# NusG-like N-terminal domain-containing protein: nanobody mutations, round by round

The target is a bacterial NusG-like N-terminal domain-containing protein, and the binder is a nanobody.

Target sequence: MLWYLLKTWEGKEKDLVDEIRRTVPPSVYDECFVIYQERIWRKQQRSVVHVEILFPGSVFLTCEDKGSSINRFEQVPAIAKLVATGSLTILPMMREDGEFLGKISGKDHTVRLSYVQKDEQGKVCRITEPLQICRGQIEKYQFKKRYAMIRHRLWGEERAIVLGIILKEDAQRKLLYENMEVSVERGAGDFIRDHIEGGY

Starting nanobody, numbered straight along the chain: QVQLQESGGGLVQPGGSLRLSCTASESISNFRIIGWYRQISGKERELVARIHTSFGITDYSDSVKGRFTITRDNTKNTVYLQMNSLKRGDTAVYYCNALRLFGGKLQNIWGQGTQVTVSS

In silico complex, binder last:
């Protein structure tokens, strides 16, 4: 499975995914997606799960290593126009980059929160996936901001990557999920309504 | 299309027990949250119990703590609600609910509901 980085304007990632899905035959590629991450925001006495784009301006495209699939992708008129106008840059990724991103984001392309547990002395004694996959690369924890910083080589450069963490105190209270868009079915009630502070 | 199928509802005497089951059409590890809500006649739907799948954290409403237990079986894609010491006030339609995050969009998925009636 080959991975390609599609660079676009920040804030245009979902539009690009939609355009590709609309204009490019499915036989040309496997998946086209944005990678998201979960973060904890502290709001008063509550912990809210927020979802954000992990790499702003970045869209990912996968295809089988079966000849010139990316050439067929680049030849699609809508794609060729985006490249020619500078709205899209297409970069091949190293195999290691795709393997890493695939491991931490899973099948739903979202890097989940990692549980971090401290012992009685305040030392980290347990971490869960996906952060556990990166254990040897953890540079620091920012507990108040609910993240761990790892240092990892992506796209030929060492990069600081911030991954969301959840602590025991967050787990002991109601977690609320904040969504950028929510569908509420008739007769089903409002699940988000029950658990989003200030949102209902 | 992800689907949730409930079973195990029925009529029970006060102090009795029931076990509800909710089976998903896909792995329940793919959800962020799965659990149970209920709607008592004339009232708004309320949380009963839920599991936060990534962390194994359970939440219970105060009205059911100590009486109800939510559990899961990942091999059967099923979540159970064990309801003990049932009271007339537990009479409601019980709904399975799952929260799925896909493509940055939060999706609520509801079952059709199962009636639980506590009556002497």

Every structure and every effect below is computed, resting on how a structure prediction model rates the interface, and nothing here has been measured.

## CDR1 position 32 and the two ends of CDR3

The first round makes two mutations to the starting design, R32L in CDR1 and L99A near the start of CDR3. What the binder's Arg32 and Leu99 touch can't be said, because the model doesn't settle on a reliable placement for this nanobody. The R32L, L99A variant's engagement with the target likely fades, by a plain margin. The placement is still unreliable afterwards, so no contacts explain the drop. Arg32 loses its charge and Leu99 loses most of its bulk, and this round can't say which matters more. The starting design remains the best design so far.

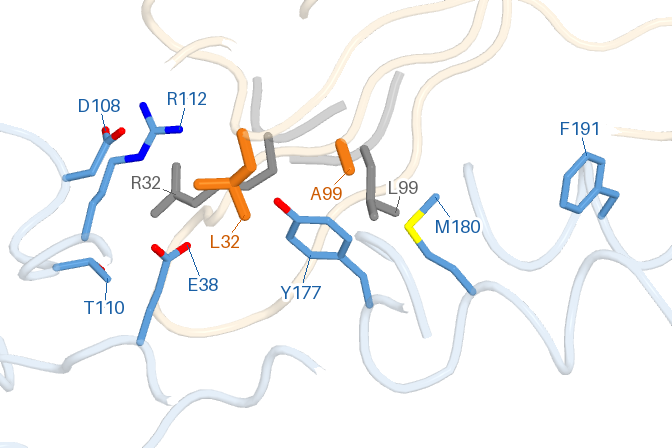
Close-up of R32L and L99A, with the old side chains in gray, the new ones in orange, and target residues Glu38, Asp108, Thr110, Arg112, Tyr177, Met180 and Phe191 in blue. Each close-up shows one of several predicted models, with close polar atoms joined by dashes; some don't hold up in repeat predictions, and the text doesn't count them.

The next round goes back to the starting design and makes R32F alone. The old Arg32 still has no dependable contacts to report. As far as binding the target goes, R32F is predicted to be detrimental, again plainly. The new Phe32 can't be placed with confidence either. Phe is large and aromatic but uncharged, so one cautious inference is that bulk alone doesn't replace what Arg offers here. The starting design stays in front.

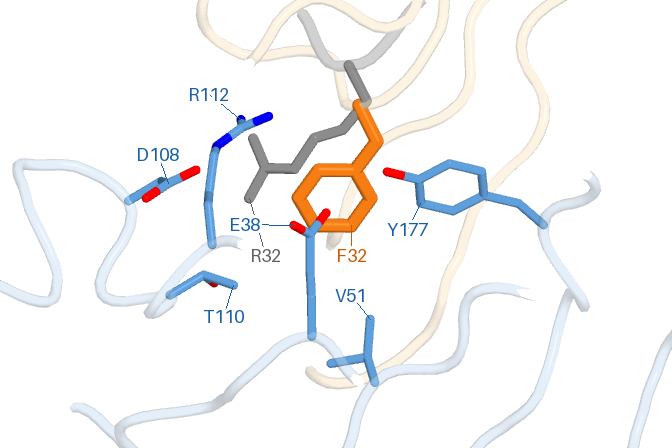
Close-up of R32F, with target residues Glu38, Val51, Asp108, Thr110, Arg112 and Tyr177.

Now a mutation at the far end of CDR3: N108A, again on the starting design. It trims a polar side chain down to a methyl group, and there is no trustworthy picture of what the binder's Asn108 touches. Quick pass on N108A: it seems binding-neutral in the prediction. The contacts of Ala108 are just as unclear. The simplest reading is that the Asn side chain does little that the model counts. The mutation isn't carried forward.

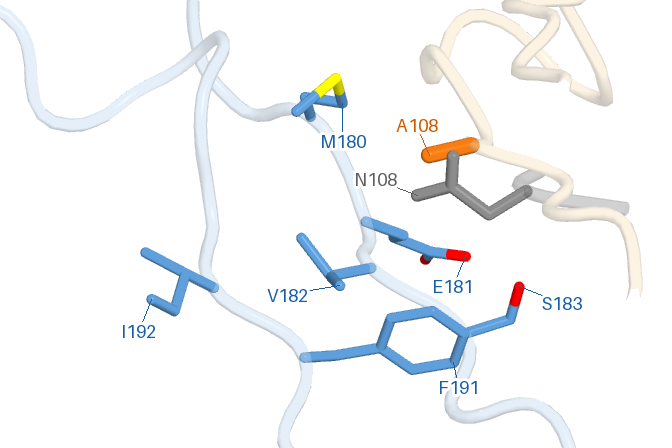
Close-up of N108A, with target residues Met180, Glu181, Val182, Ser183, Phe191 and Ile192.

Back to CDR1 with R32G, which removes the side chain at position 32 altogether. The starting design is still the parent, so the contacts of Arg32 remain unresolved. Our model suggests that R32G hinders recognition of the target, to a plain degree. No reliable placement appears for the variant. Phe and Gly differ greatly in size, yet both are predicted to be worse than Arg, which fits a need for its charge at this position. The starting design is kept.

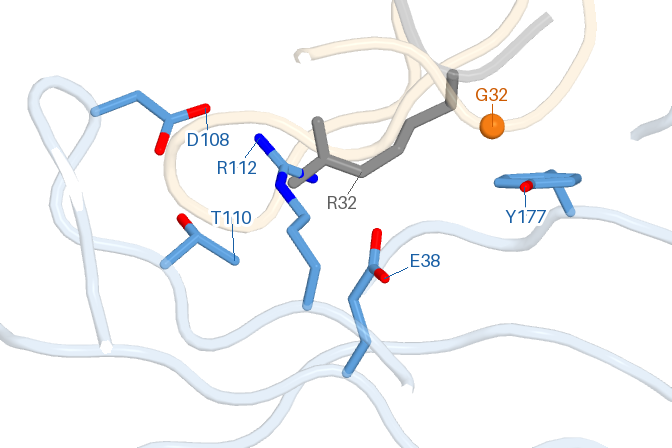
Close-up of R32G, with target residues Glu38, Asp108, Thr110, Arg112 and Tyr177.

## CDR2 position 55 and CDR1 positions 29 and 32

This round moves to CDR2 with F55W, one large aromatic swapped for another. As before, the contacts of the starting Phe55 can't be read. The F55W variant of this binder is predicted to be a stronger binder than the best design so far, by a plain margin. The model now places the nanobody with confidence. Trp55 lies against the target's Leu113, Tyr115, Ile166 and Leu175, and its side chain hydrogen-bonds to the backbone of Leu113. A likely reason is that Trp keeps a broad aromatic surface and adds a polar group that Phe lacks. F55W is carried forward.

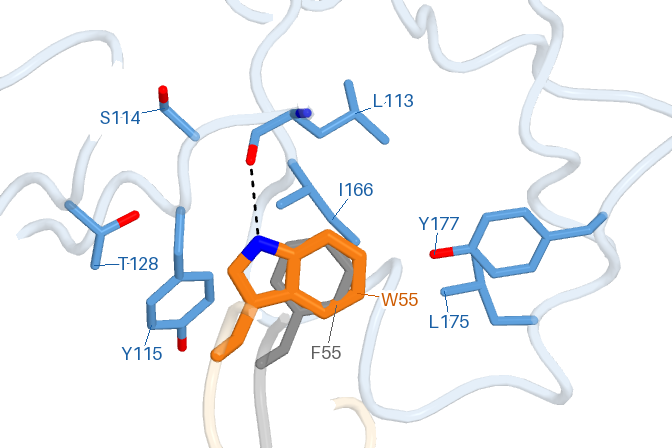
Close-up of F55W, with target residues Leu113, Ser114, Tyr115, Thr128, Ile166, Leu175 and Tyr177.

With a readable interface, the next round makes R32Q and W55M together. The binder's Arg32 forms salt bridges with the target's Glu38 and Asp108 and rests against Arg112 and Tyr177, despite sitting near the matching positive charge of Arg112. Trp55 has the contacts just described. The verdict on R32Q with W55M: predicted to be strongly destabilizing for binding. The confident placement disappears. Gln is neutral and can't form a salt bridge, while Met has no aromatic ring, so either change could contribute. This pair doesn't separate them. The F55W design remains the best design so far.

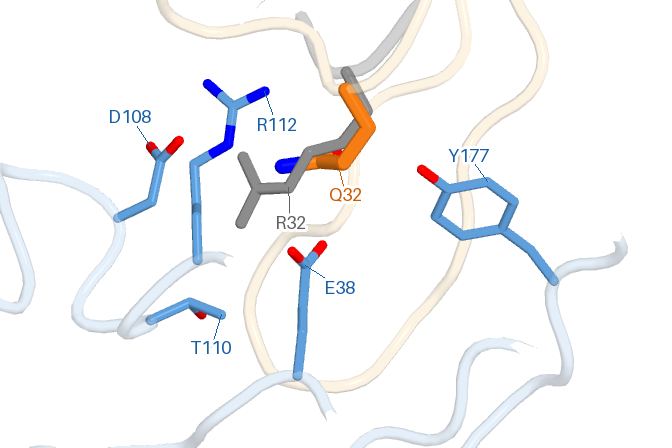
Close-up of R32Q, with target residues Glu38, Asp108, Thr110, Arg112 and Tyr177.

Another pair follows on the same parent, S29I and R32G, both in CDR1. The binder's Ser29 hydrogen-bonds to the target's Arg112 through its backbone, and Arg32 holds the salt bridges to Glu38 and Asp108. The S29I, R32G variant's engagement with the target likely fades, and by a lot. Neither new residue has a dependable contact. Gly can't supply the charge that Arg32 brings, which probably accounts for some of the loss. The share due to S29I is unknown, since the pair is only tested together. The parent is kept.

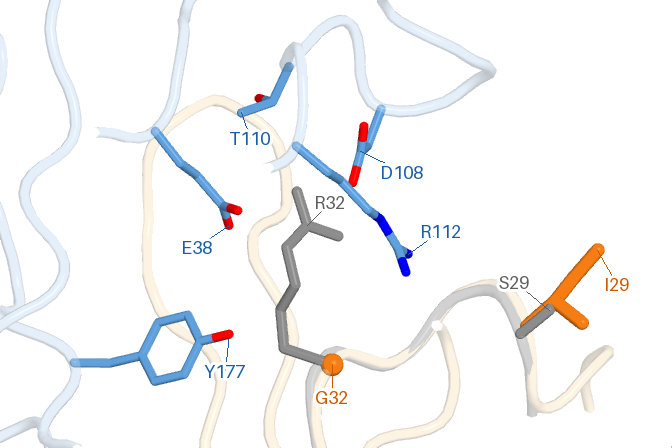
Close-up of R32G and S29I, with the variant laid onto the earlier design's pose and target residues Glu38, Asp108, Thr110, Arg112 and Tyr177 drawn.

The next round tests position 55 alone, with W55I. The binder's Trp55 has its hydrogen bond to the backbone of Leu113 and its hydrophobic contacts with Leu113, Tyr115, Ile166 and Leu175. As far as binding the target goes, W55I is predicted to be detrimental, plainly so. The model loses its confident placement. Ile is hydrophobic too, but it is smaller than Trp, isn't aromatic, and has no side chain group able to hydrogen-bond. Greasiness alone is probably not enough here. Trp55 stays.

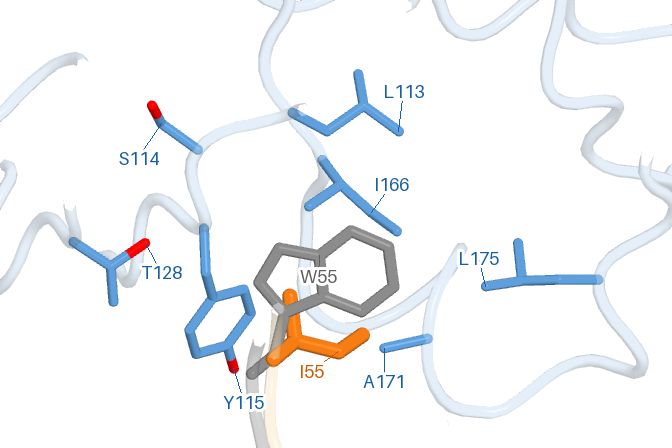
Close-up of W55I, with target residues Leu113, Ser114, Tyr115, Thr128, Ile166, Ala171 and Leu175.

## CDR3 positions 102 and 103, with CDR1 and CDR2 alongside

Attention turns to the middle of CDR3 with G103D. The binder's Gly103 has only a marginal contact with the target's Tyr36. Quick pass on G103D: it seems to help binding in the prediction, and the gain is large. Asp103 forms a salt bridge with the target's Arg21, and its backbone hydrogen-bonds to Tyr36. The nanobody also changes position, and Arg32 now hydrogen-bonds to the backbone of Thr110 while the binder's Thr53 hydrogen-bonds to Arg112. The likely reason is simple charge pairing, a negative side chain meeting a positive one. G103D joins F55W in the best design so far.

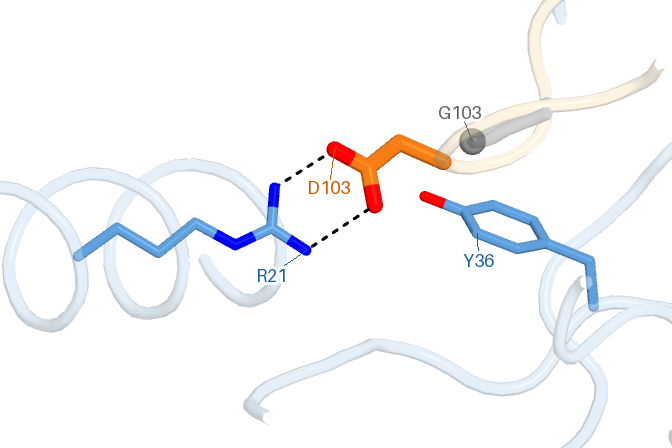
Close-up of G103D, with target residues Arg21 and Tyr36.

On this new parent, R32L comes back, this time alone. Arg32 has its salt bridges to the target's Glu38 and Asp108, its hydrogen bond to the backbone of Thr110, and its contact with Arg112 and Tyr177. Our model suggests that R32L strongly hinders recognition of the target. The confident placement is gone again. Leu is hydrophobic and uncharged, so it can't answer the two acidic residues, and that is the likely cause. Arg32 is retained.

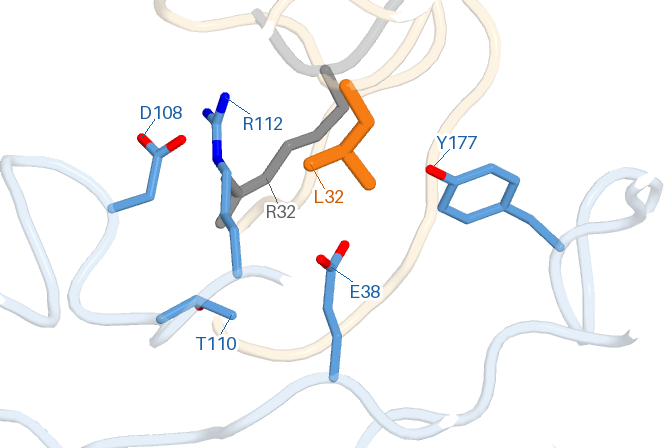
Close-up of R32L, with target residues Glu38, Asp108, Thr110, Arg112 and Tyr177.

S54D comes next, in CDR2. The binder's Ser54 hydrogen-bonds to the target's Arg112, and the mutation puts a negative charge in its place. The S54D variant of this binder is predicted to be a weaker binder than the best design so far, by a plain margin. Asp54 does gain a salt bridge with Arg112, but it also sits near the target's Glu38, which is negative as well. The nanobody moves, and three contacts vanish: Arg32 with the backbone of Thr110, Thr53 with Arg112, and the binder's Leu106 with Met180. Repulsion from Glu38 may be part of the cost. Ser54 stays.

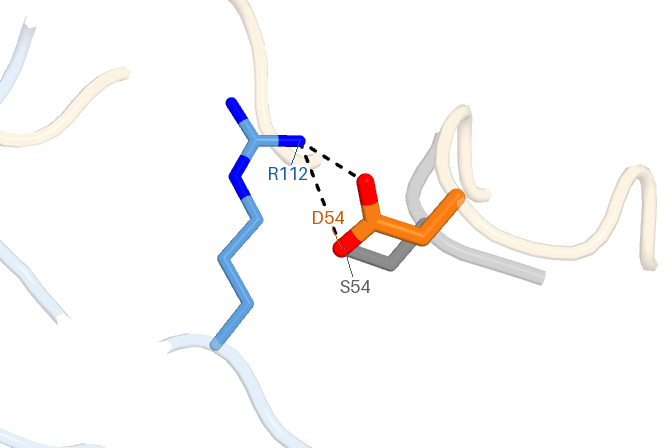
Close-up of S54D, with target residue Arg112.

The following round makes F102L in CDR3. The binder's Phe102 only grazes the target's Arg21. The verdict on F102L: predicted to be neutral for binding. Leu102 has no lasting contact with the target. Since Phe102 has so little contact to lose, a small effect is reasonable. The parent is unchanged.

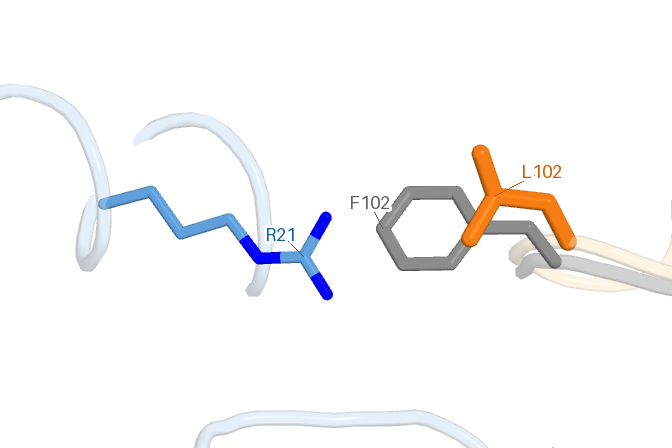
Close-up of F102L, with target residue Arg21.

Two mutations are then combined, I57S in CDR2 and D103R in CDR3. The binder's Ile57 rests against the target's Ala171, while Asp103 has its salt bridge to Arg21 and its backbone hydrogen bond to Tyr36. The I57S, D103R variant's engagement with the target likely fades, and sharply. Ser57 keeps only a faint contact with Ala171. Arg103 lies along Arg21, positive against positive. The nanobody shifts, losing Arg32's hydrogen bond to the backbone of Thr110 and Trp55's contacts with Leu113. The charge clash at 103 is a likely contributor, but the round doesn't isolate it from I57S. Neither mutation is kept.

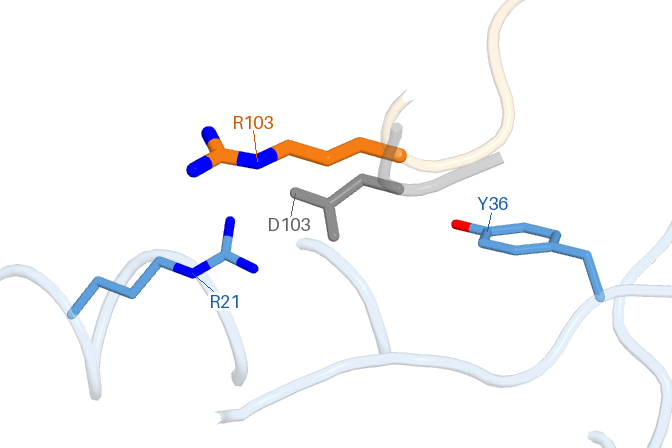
Close-up of D103R, with target residues Arg21 and Tyr36.

R32I and F102I are the next pair. Arg32 still has its salt bridges and hydrogen bond, and Phe102 its slight contact with the target's Arg21. As far as binding the target goes, R32I with F102I is predicted to be strongly detrimental. Ile32 still touches Arg112 and Tyr177, but the salt bridges to Glu38 and Asp108 are gone, as is the hydrogen bond to the backbone of Thr110. Ile102 makes no lasting contact, and the nanobody changes position. Losing the charge at 32 is the more likely cause, though F102I isn't tested alone. The best design so far is unchanged.

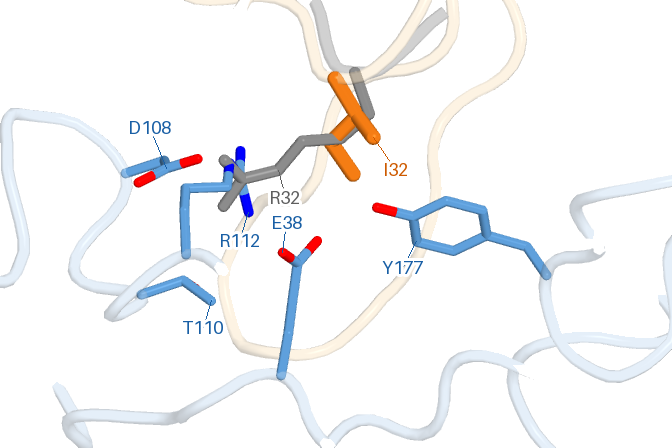
Close-up of R32I, with target residues Glu38, Asp108, Thr110, Arg112 and Tyr177.

## CDR2 from position 52 to 55, and CDR1 position 30

W55R puts a positive charge where the binder's Trp55 meets the target's Leu113, Tyr115, Ile166 and Leu175 and hydrogen-bonds to the backbone of Leu113. Quick pass on W55R: it seems to hurt binding in the prediction, and badly. Arg55 touches Tyr115, Ile166 and Ala171 but makes no contact with Leu113 or Leu175. The nanobody moves, and the hydrogen bonds from Arg32 to the backbone of Thr110 and from Ser54 to Arg112 are lost. A charged side chain is probably a poor match for this largely hydrophobic patch. Trp55 stays.

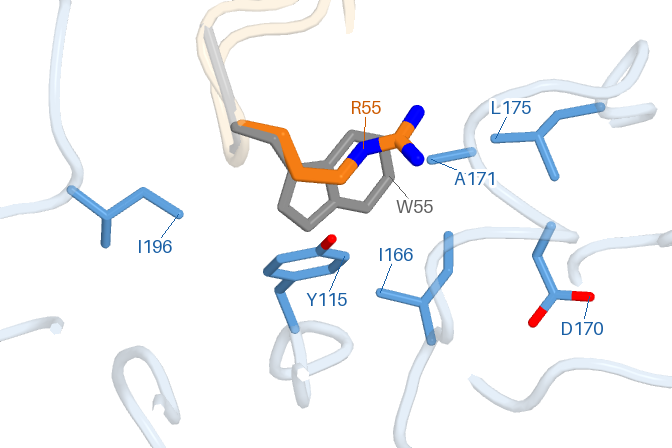
Close-up of W55R, with the old binder laid onto the new pose and target residues Tyr115, Ile166, Asp170, Ala171, Leu175 and Ile196 drawn.

S54P replaces the binder's Ser54, which hydrogen-bonds to the target's Arg112. Our model suggests that S54P strongly hinders recognition of the target. Pro54 still rests against Arg112, but the hydrogen bond is gone. The nanobody shifts, and the hydrogen bonds from Arg32 to the backbone of Thr110 and from Thr53 to Arg112 go too, along with Trp55's contact with Leu175. A likely factor is that Pro has no polar side chain group to hydrogen-bond with. Ser54 is kept.

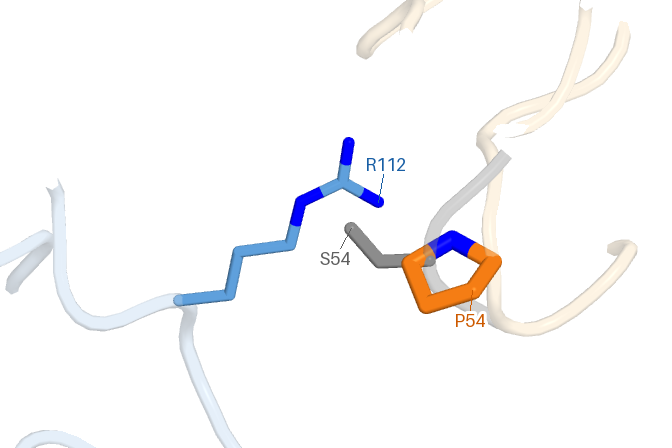
Close-up of S54P, with target residue Arg112.

N30D in CDR1 and H52F in CDR2 are made together. The binder's Asn30 sits at the edge of the target's Lys107, Asp108 and Arg112 without a firm contact, and His52 rests against Leu175. The N30D, H52F variant of this binder is predicted to be a stronger binder than the best design so far, by a plain margin. Asp30 forms a salt bridge with Lys107, and Phe52 covers both Leu175 and Tyr177. The nanobody shifts, giving up Thr53's hydrogen bond to Arg112 and Trp55's contact with Tyr115. Opposite charges at 30 and a hydrophobic aromatic at 52 both seem to suit their surroundings, but the gain can't be divided between them. Both are carried forward.

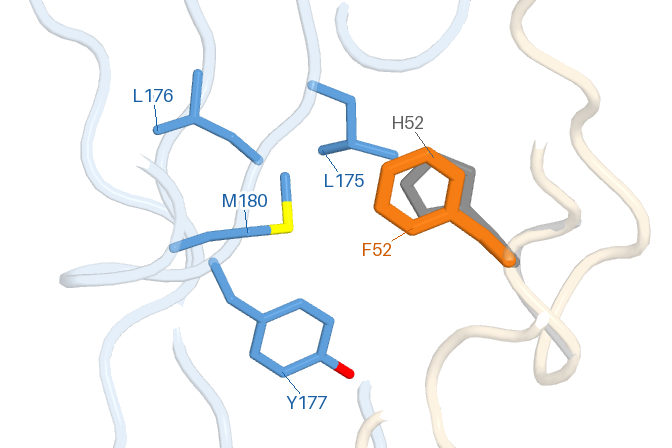
Close-up of H52F, with target residues Leu175, Leu176, Tyr177 and Met180.

That design is the overall best. It carries N30D, H52F, F55W and G103D, and it is predicted to be far better than the starting nanobody, with a confidently placed interface.

Best design: QVQLQESGGGLVQPGGSLRLSCTASESISDFRIIGWYRQISGKERELVARIFTSWGITDYSDSVKGRFTITRDNTKNTVYLQMNSLKRGDTAVYYCNALRLFDGKLQNIWGQGTQVTVSS

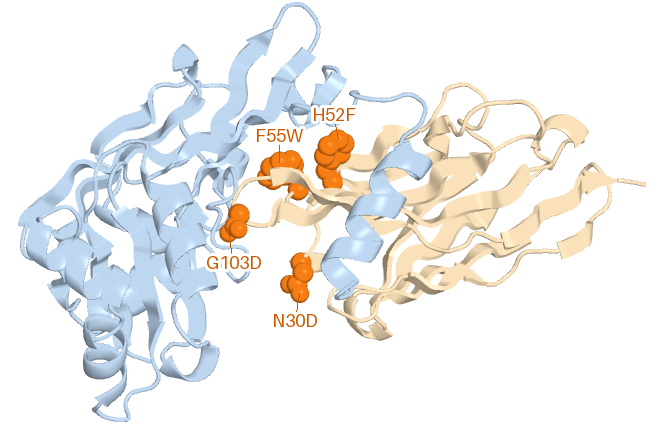
The whole final complex, with the target in pale blue, the binder in pale orange, and the side chains that differ from the start as orange spheres.

## What this target wants from a binder

The predictions favor Arg at binder position 32, facing the target's Glu38 and Asp108. Leu, Phe, Gly, Gln and Ile all go with a predicted loss there, though Gln and Ile are only tested alongside another mutation. Avoid giving up that positive charge.

Position 55 favors Trp, which combines a wide aromatic surface for Leu113, Ile166 and Leu175 with a hydrogen bond to the backbone of Leu113. Phe, Ile and Arg are each predicted to be worse, and Met fares badly in a pair.

Position 103 favors Asp, opposite the target's Arg21. Gly leaves that charge unanswered, and Arg probably repels it, though Arg is only seen together with I57S.

Position 54 favors a small polar residue. Ser hydrogen-bonds to Arg112, while Asp sits near Glu38 and Pro can't replace the hydrogen bond.

Asp30 beside Lys107 and Phe52 against Leu175 and Tyr177 look favorable as a pair, with their separate shares unknown. Around them, the binder's Ile33, Ile57, Leu99, Leu101 and Leu106 add hydrophobic contacts, which are sensible to keep even though none is tested alone. Positions 102 and 108 seem more tolerant, as F102L and N108A are both predicted to be neutral.

In short, the predictions favor meeting a charge on this target with its opposite, provided no like charge sits close by, and saving large aromatics for the hydrophobic patch around Leu175.